Target (DUF424 family protein from Candidatus Woesearchaeota archaeon, possibly one domain of it): MIFVKEHIHNNRKLLAICDGNLIGKIFEEGDKILNVSKNFYHGEPMFEKDILKLIEDNILLNIVGDESIKFALKNELIDKKGIIRIKNIPHAMLL
Starting binder (a nanobody): QVQLVESGGGLVQAGGSLRLSCAASRSGSPLILIGWYRQAPGKQRELVADINSDGNTNYADSVKGRFTIARDNAKNTAYLQMNSLKPEDTAVYYCNAIYLPLGGRQLWGQGTQVTVSS

Predicted complex (target, then binder):
């Protein structure tokens, strides 16, 4: 299940989009750390169609997990080139 | 770019107190979340406490009632008051922050040692 948490600061909106089973976990590989912080990623469970309703111009996206990344790729929200993997967990951002 | 600087670590006897601080190098930067993680030798890094820009806090069960996190948004600084310290609190404490302009990119400090002697 995909979880979405909205962050708004100084009129910028960011959606943290994450696979629910990853929330609260920390993945380390070499000097890279993927911290799936609960206070940042633990939003509301959301179906893909409803996530798309939240997408607007100038939105920032922060995406973690296979399900969430597949959703983002399918809907052309991110580029494959921007995906990194830490312990085989994919992460990408739309800036 | 934004850098995090921790301070306030050291050696203290069990039952004592320490106060950690974590400051961002730029004022006015929108840090969505600031917190501390700790790592003891041979252990995985674990959450201690964090606080978001709205003031919502999250604490590890092992520190609830003993540690208090607070932030000063004007200074982009967070403080961790650690009371009733126990030997099991011994670890390197790392500041972590999430920086909005880089899409919620995470920033990590260099770590500060906290040692609690029995």

Residues are numbered sequentially along each chain, not by an antibody scheme. The site on the target combines a short helical stretch (K38, N39, F40, Y41) with neighbouring strands that present H7, H9, R12, L14, I33, N35 and L60. It is therefore a mixed surface: asparagines that can hydrogen bond, greasy side chains, and several basic groups. In the starting nanobody, CDR1 placed P30 on H9, I32 on H7 and F40, and L33 on N39. CDR2 reached N39 through D50 and the backbone of N56. In CDR3, L100 lay against H9, L14 and L60, while the backbones of G103 and G104 bonded to N62. Y37, Q106 and W108 gathered around N35. The structures and the binding outcomes below are all computational estimates, and none has been measured.

The first candidate carried D50Q/N52Y, both in CDR2. In the starting design D50 hydrogen bonded to target N39 and packed against it, while N52 only grazed the same residue. The pair is predicted to be deleterious, so D50 and N52 were kept. Modelled Q50 bonded to S37 and N39, and Y52 lay on H7 and N39. These contacts do not explain the loss, although tyrosine's bulk may have been hard to accommodate.

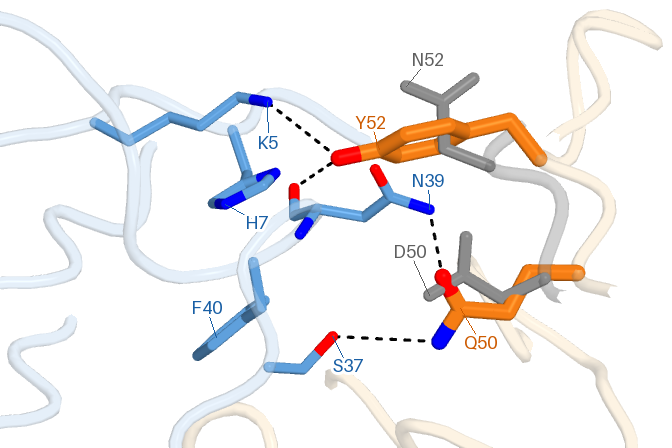
Close-up of D50Q/N52Y near target residues K5, H7, S37, N39 and F40, with the old side chains in gray, the new ones in orange and the target in blue. In every panel, a dashed line is a polar contact in that particular model; a bond that most other predictions lack is treated as absent in the text.

The next candidate combined L33N in CDR1 with L100F in CDR3. L33 had packed on target N39, and L100 on H9, L14 and L60. Together the substitutions are predicted to boost binding by a large margin, and both were carried forward. N33 kept its packing on N39 and added a hydrogen bond, while F100 spread over H7, I8, H9, R12, L14 and L60. The larger aromatic ring probably covered more of this patch, but the pair does not show how the gain was divided.

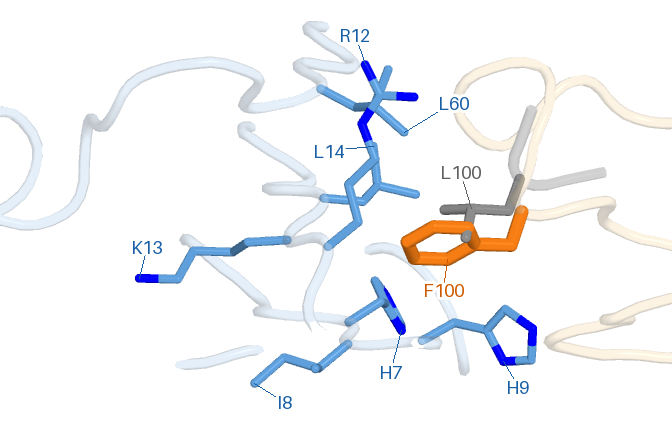
Close-up of L100F beside target residues H7, I8, H9, R12, K13, L14 and L60.

N96K/I98V followed, both in CDR3. In the best design so far, N96 sat at the edge of target N35 and I98 packed on F40. This candidate is predicted to be strongly deleterious, and neither substitution was kept. The model gave no reliable placement, so the new contacts cannot be read. Valine is smaller than isoleucine and may have filled the space by F40 less well, but the lysine could equally be to blame.

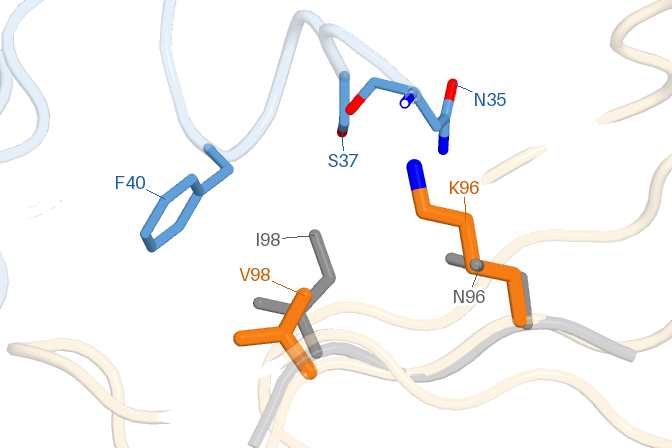
Close-up of I98V and N96K, with the variant laid onto the earlier design's pose, near target residues N35, S37 and F40.

P30D in CDR1 was then paired with L102Y in CDR3. P30 had rested on target H9, and L102 had made only marginal contact with M93 and L95. The pair is predicted to be beneficial, and both substitutions joined the best design so far. D30 still packed on H9 and now hydrogen bonded to it, which the proline side chain could not do. Y102 remained marginal to M93 and L95, so its share of the gain is unclear.

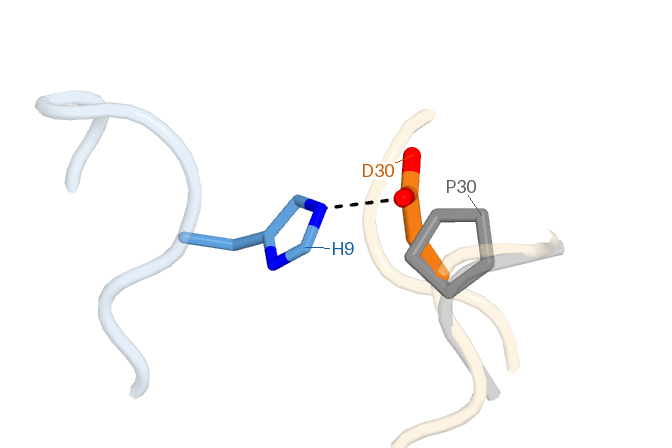
Close-up of P30D beside target residue H9.

N52R/N96D came next. N52 now packed on target N39, while N96 still sat at the edge of N35. Binding is predicted to diminish greatly, and both asparagines stayed. R52 kept its packing on N39 but lay close to K5, another positive charge, and repulsion there is a plausible cause. Hydrogen bonds from D50, N56 and N58 to N39 also disappeared. The contribution of D96, which touched N35 as lightly as before, cannot be separated.

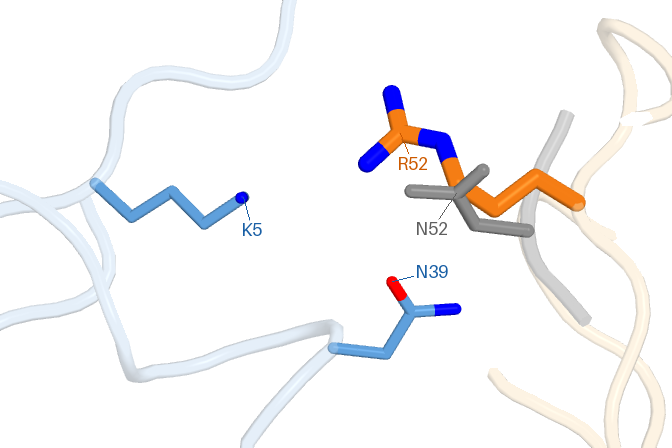
Close-up of N52R near target residues K5 and N39.

R105I changed a CDR3 residue that had no steady contact with the target. The substitution is predicted to be about neutral, and R105 was retained. The binder shifted in the model: I105 packed on L34, I84 and H91, and binder R45 formed a salt bridge with E28. Against that, I32 lost its packing on H7 and N33 its packing on N39. Gains and losses may simply have cancelled.

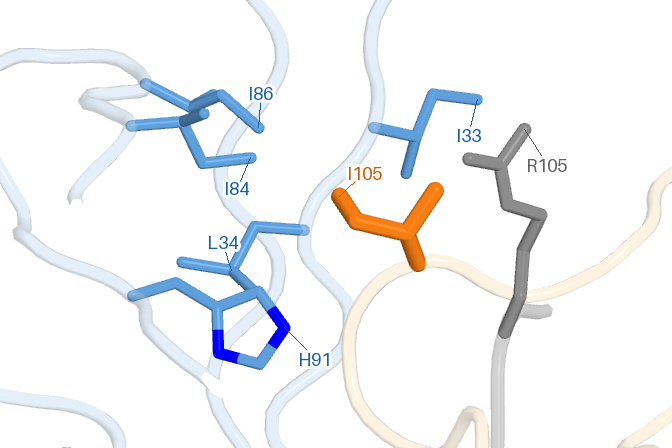
Close-up of R105I, with the old binder laid onto the new pose, near target residues I33, L34, I84, I86 and H91.

N56S/G103L touched CDR2 and CDR3 together. The backbone of N56 had bonded to target N39, and that of G103 to N62. The candidate is predicted to be strongly deleterious, leaving N56 and G103 in place. L103 held the bond to N62 and packed on L14 and N62, but S56 only brushed N39, and N33 lost its contacts with N39. Leucine's bulk may have displaced the binder, though this pair alone cannot separate that from the serine.

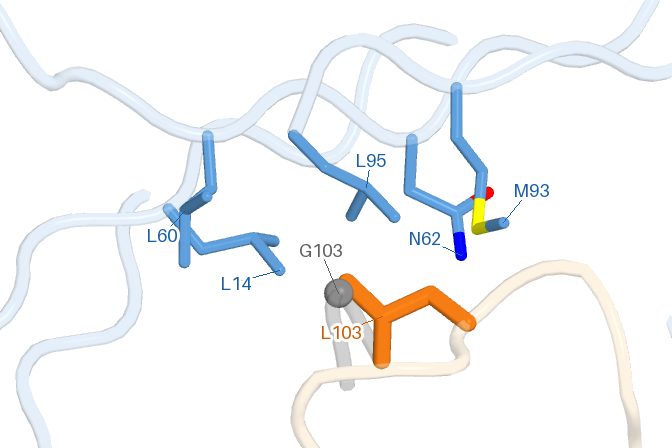
Close-up of G103L near target residues L14, L60, N62, M93 and L95.

P101G replaced a CDR3 proline that only skimmed target L60. It is predicted to be beneficial, and G101 was carried forward. G101 had no steady contact with the target, D30 lost its hydrogen bond to H9, and Q106 no longer packed on N35. The contacts thus do not account for the improvement. Glycine is more flexible than proline, which may have let the loop settle better.

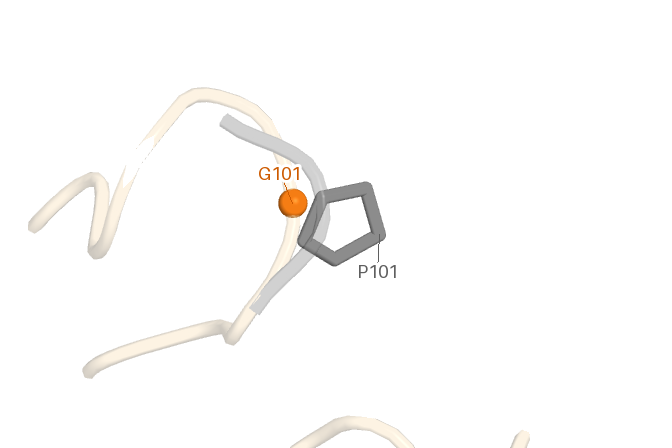
Close-up of P101G, where no target residue is close enough to be drawn.

N58Q lengthened a CDR2 side chain by one carbon. N58 had hydrogen bonded to target N39. The substitution is predicted to be deleterious, and N58 stayed. Q58 made only slight contact with K38 and N39, without the hydrogen bond, and the backbone bond from N56 to N39 was lost too. Although the amide was preserved, the longer side chain probably placed it less well.

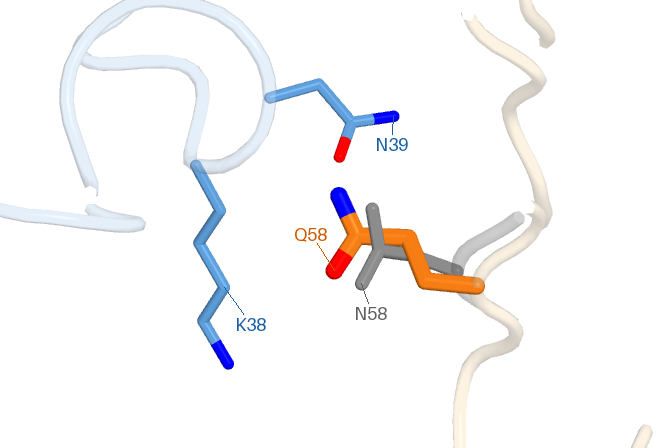
Close-up of N58Q near target residues K38 and N39.

N56H/G103L tested leucine at 103 again, with a different partner. In the best design so far, the backbones of N56 and G103 still bonded to target N39 and N62. This candidate is predicted to diminish binding severely, and it was not adopted. H56 kept its backbone bond, but L103 lost the one to N62 and sat loosely by M93 and L95. N33 and N58 also gave up hydrogen bonds to N39. Leucine's size is again a possible cause.

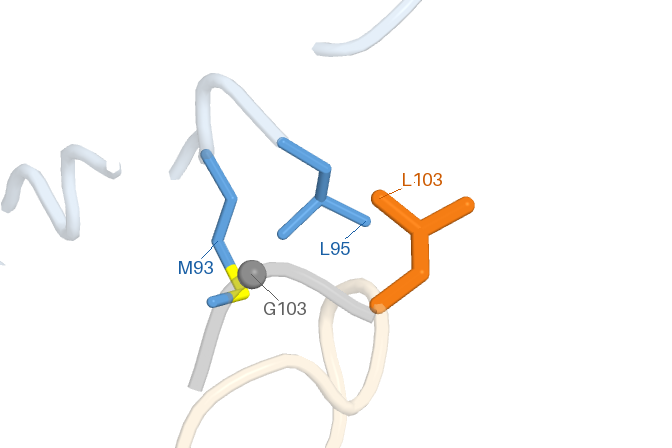
Close-up of G103L, with the old binder laid onto the new pose, near target residues M93 and L95.

I51P altered a CDR2 residue that hardly met target N39. The change is predicted to be strongly deleterious, and I51 was kept. P51 gained a backbone hydrogen bond to N39, yet N52 lost its packing there, N56 its backbone bond, and D30 its packing on H9. Proline restricts the backbone, so it may have disturbed the shape of CDR2.

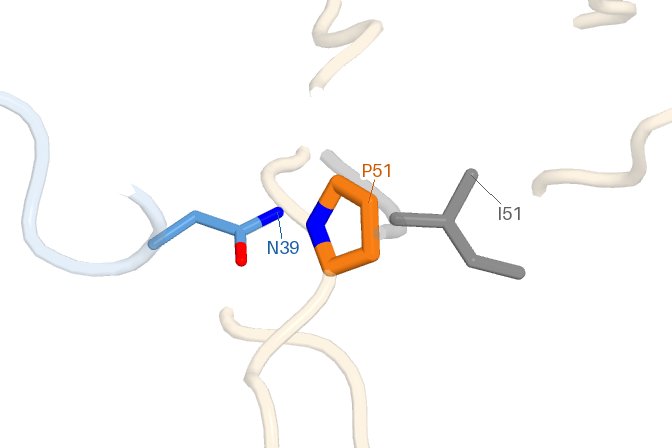
Close-up of I51P beside target residue N39.

N56H was then tried alone. N56 met target N39 through its backbone. The substitution is predicted to be neutral, and N56 remained. H56 made the same backbone bond, which does not depend on the side chain's chemistry. Because histidine by itself cost almost nothing, the severe loss with N56H/G103L points to leucine at 103.

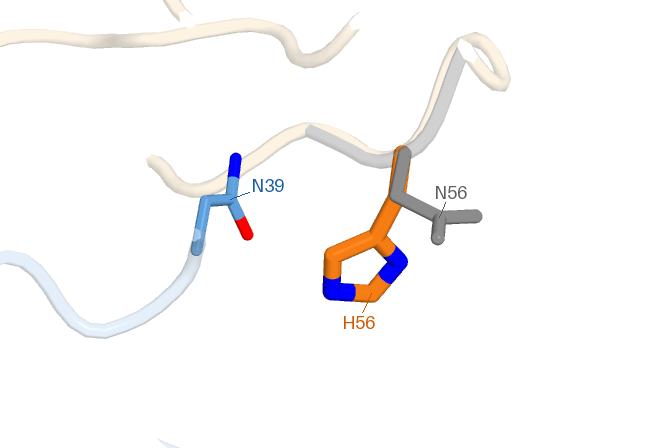
Close-up of N56H beside target residue N39.

N58K/Q106K placed two lysines in the interface. N58 had hydrogen bonded to target N39, and the side chain of Q106 to N35 and its backbone. Together they are predicted to be strongly deleterious, and neither was kept. No dependable pose emerged, so the new contacts are unknown. Exchanging two neutral, bonded amides for positive charges is a likely problem, but the two effects cannot be separated.

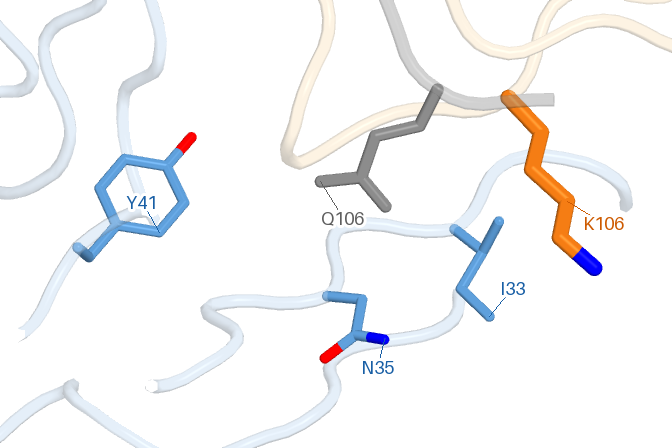
Close-up of Q106K near target residues I33, N35 and Y41.

N33Q/D50H changed two neighbours of target N39. N33 both bonded to it and packed on it, and D50 bonded to it as well. The pair is predicted to diminish binding by a large margin, and N33 and D50 were retained. The model again failed to place the variant reliably. Glutamine's extra length and the loss of aspartate's charge could each have upset this polar cluster.

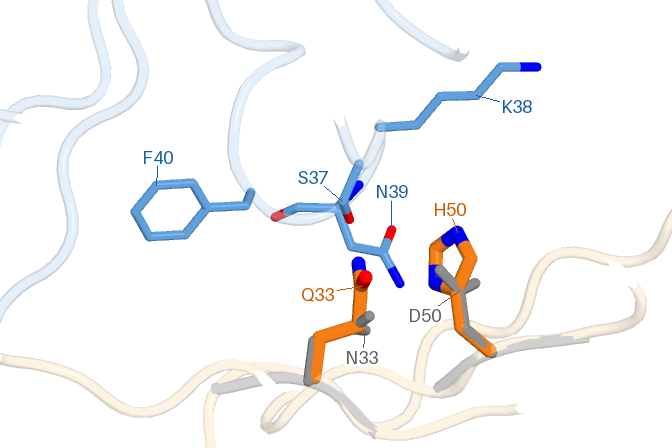
Close-up of N33Q and D50H, with the variant laid onto the earlier design's pose, near target residues S37, K38, N39 and F40.

N33L put the starting leucine back into the best design so far, in place of an asparagine that bonded to target N39 and packed on it. It is predicted to be deleterious, so N33 stayed. L33 still packed on N39 but could not hydrogen bond through its side chain, the likeliest reason for the loss. N58 also lost its bond to N39.

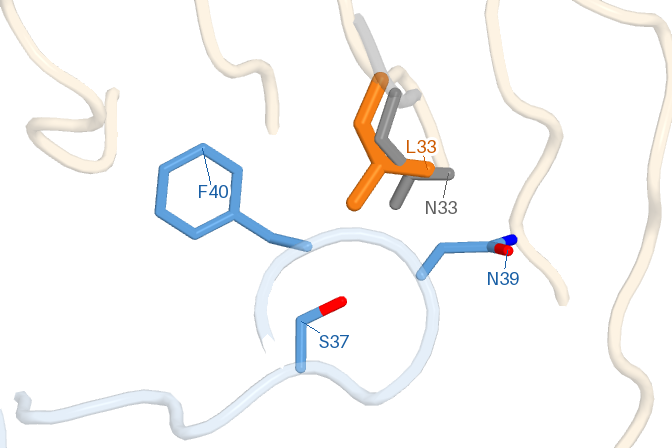
Close-up of N33L near target residues S37, N39 and F40.

N52L/F100L paired a CDR2 change with the return of leucine at 100. N52 had packed on target N39, while F100 covered H7, I8, H9, R12, K13, L14 and L60. The candidate is predicted to be deleterious, and neither substitution was accepted. L52 still packed on N39, but L100 no longer reached R12, K13 or L60. The smaller side chain at 100 may explain the loss, though L52 cannot be excluded.

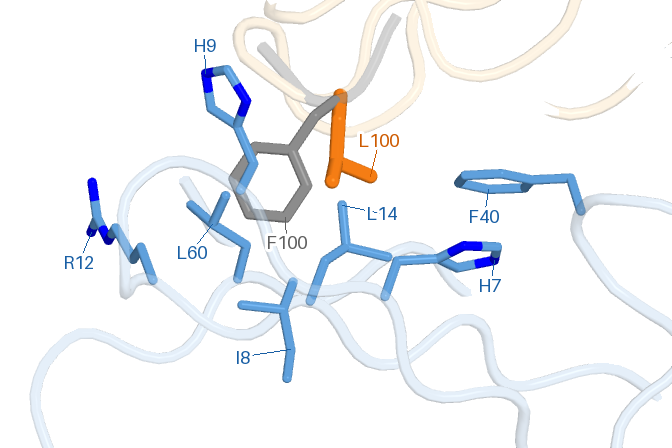
Close-up of F100L near target residues H7, I8, H9, R12, L14, F40 and L60.

F100R/Y102E introduced charge at two CDR3 positions. F100 had the same broad contacts as before, and Y102 only skimmed target M93 and L95. Binding is predicted to diminish, and both aromatics were kept. The R100 side chain bonded to the backbone of I8 and packed on H9, but its other contacts were gone. A charged chain probably suits this largely greasy pocket less well than a ring. E102 was as marginal as Y102, and its effect is unresolved.

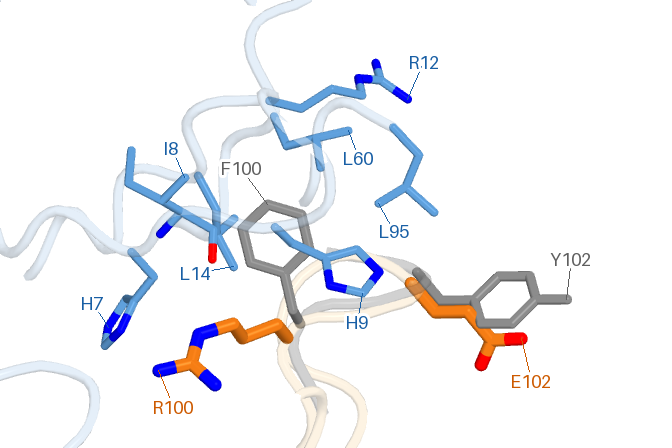
Close-up of F100R/Y102E near target residues H7, I8, H9, R12, L14, L60 and L95.

The best design overall carries P30D, L33N, L100F, P101G and L102Y, and is predicted to bind far better than the starting nanobody.

Final binder: QVQLVESGGGLVQAGGSLRLSCAASRSGSDLINIGWYRQAPGKQRELVADINSDGNTNYADSVKGRFTIARDNAKNTAYLQMNSLKPEDTAVYYCNAIYFGYGGRQLWGQGTQVTVSS

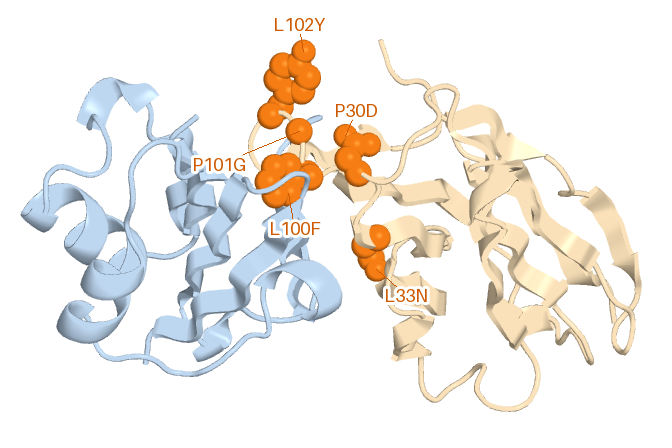
The whole final complex, with the target in pale blue, the binder in pale orange and the side chains that differ from the start shown as orange spheres.

The predictions favor a binder that surrounds target N39 with compact polar groups. Asparagine at 33 was preferred to leucine, and asparagine at 58 to glutamine. D50 bonds to N39 and N52 packs on it; every replacement tried at either lowered the prediction, but always alongside another change. At 56 the backbone makes the contact, so histidine was tolerated.

Over H7, H9, L14 and L60, the predictions favor a large aromatic side chain at 100. Leucine and arginine looked poorer there, although each was tested with a second substitution. Aspartate at 30 suits H9, with the caveat that it arrived together with Y102. Near N35 and F40, the safest course is to keep N96, I98 and Q106, whose replacements failed only in pairs. In the final model, framework residues also help: Y37 and W108 pack around N35, Q44 bonds to the backbone of I26, and R45 pairs with E28.

Loop shape matters as well. Glycine is favored at 101 over proline and at 103 over leucine, while proline at 51 is best avoided. Position 105 appears more forgiving. Added positive charge deserves caution close to K5, and also at 58 and 106, where the paired lysines fared badly.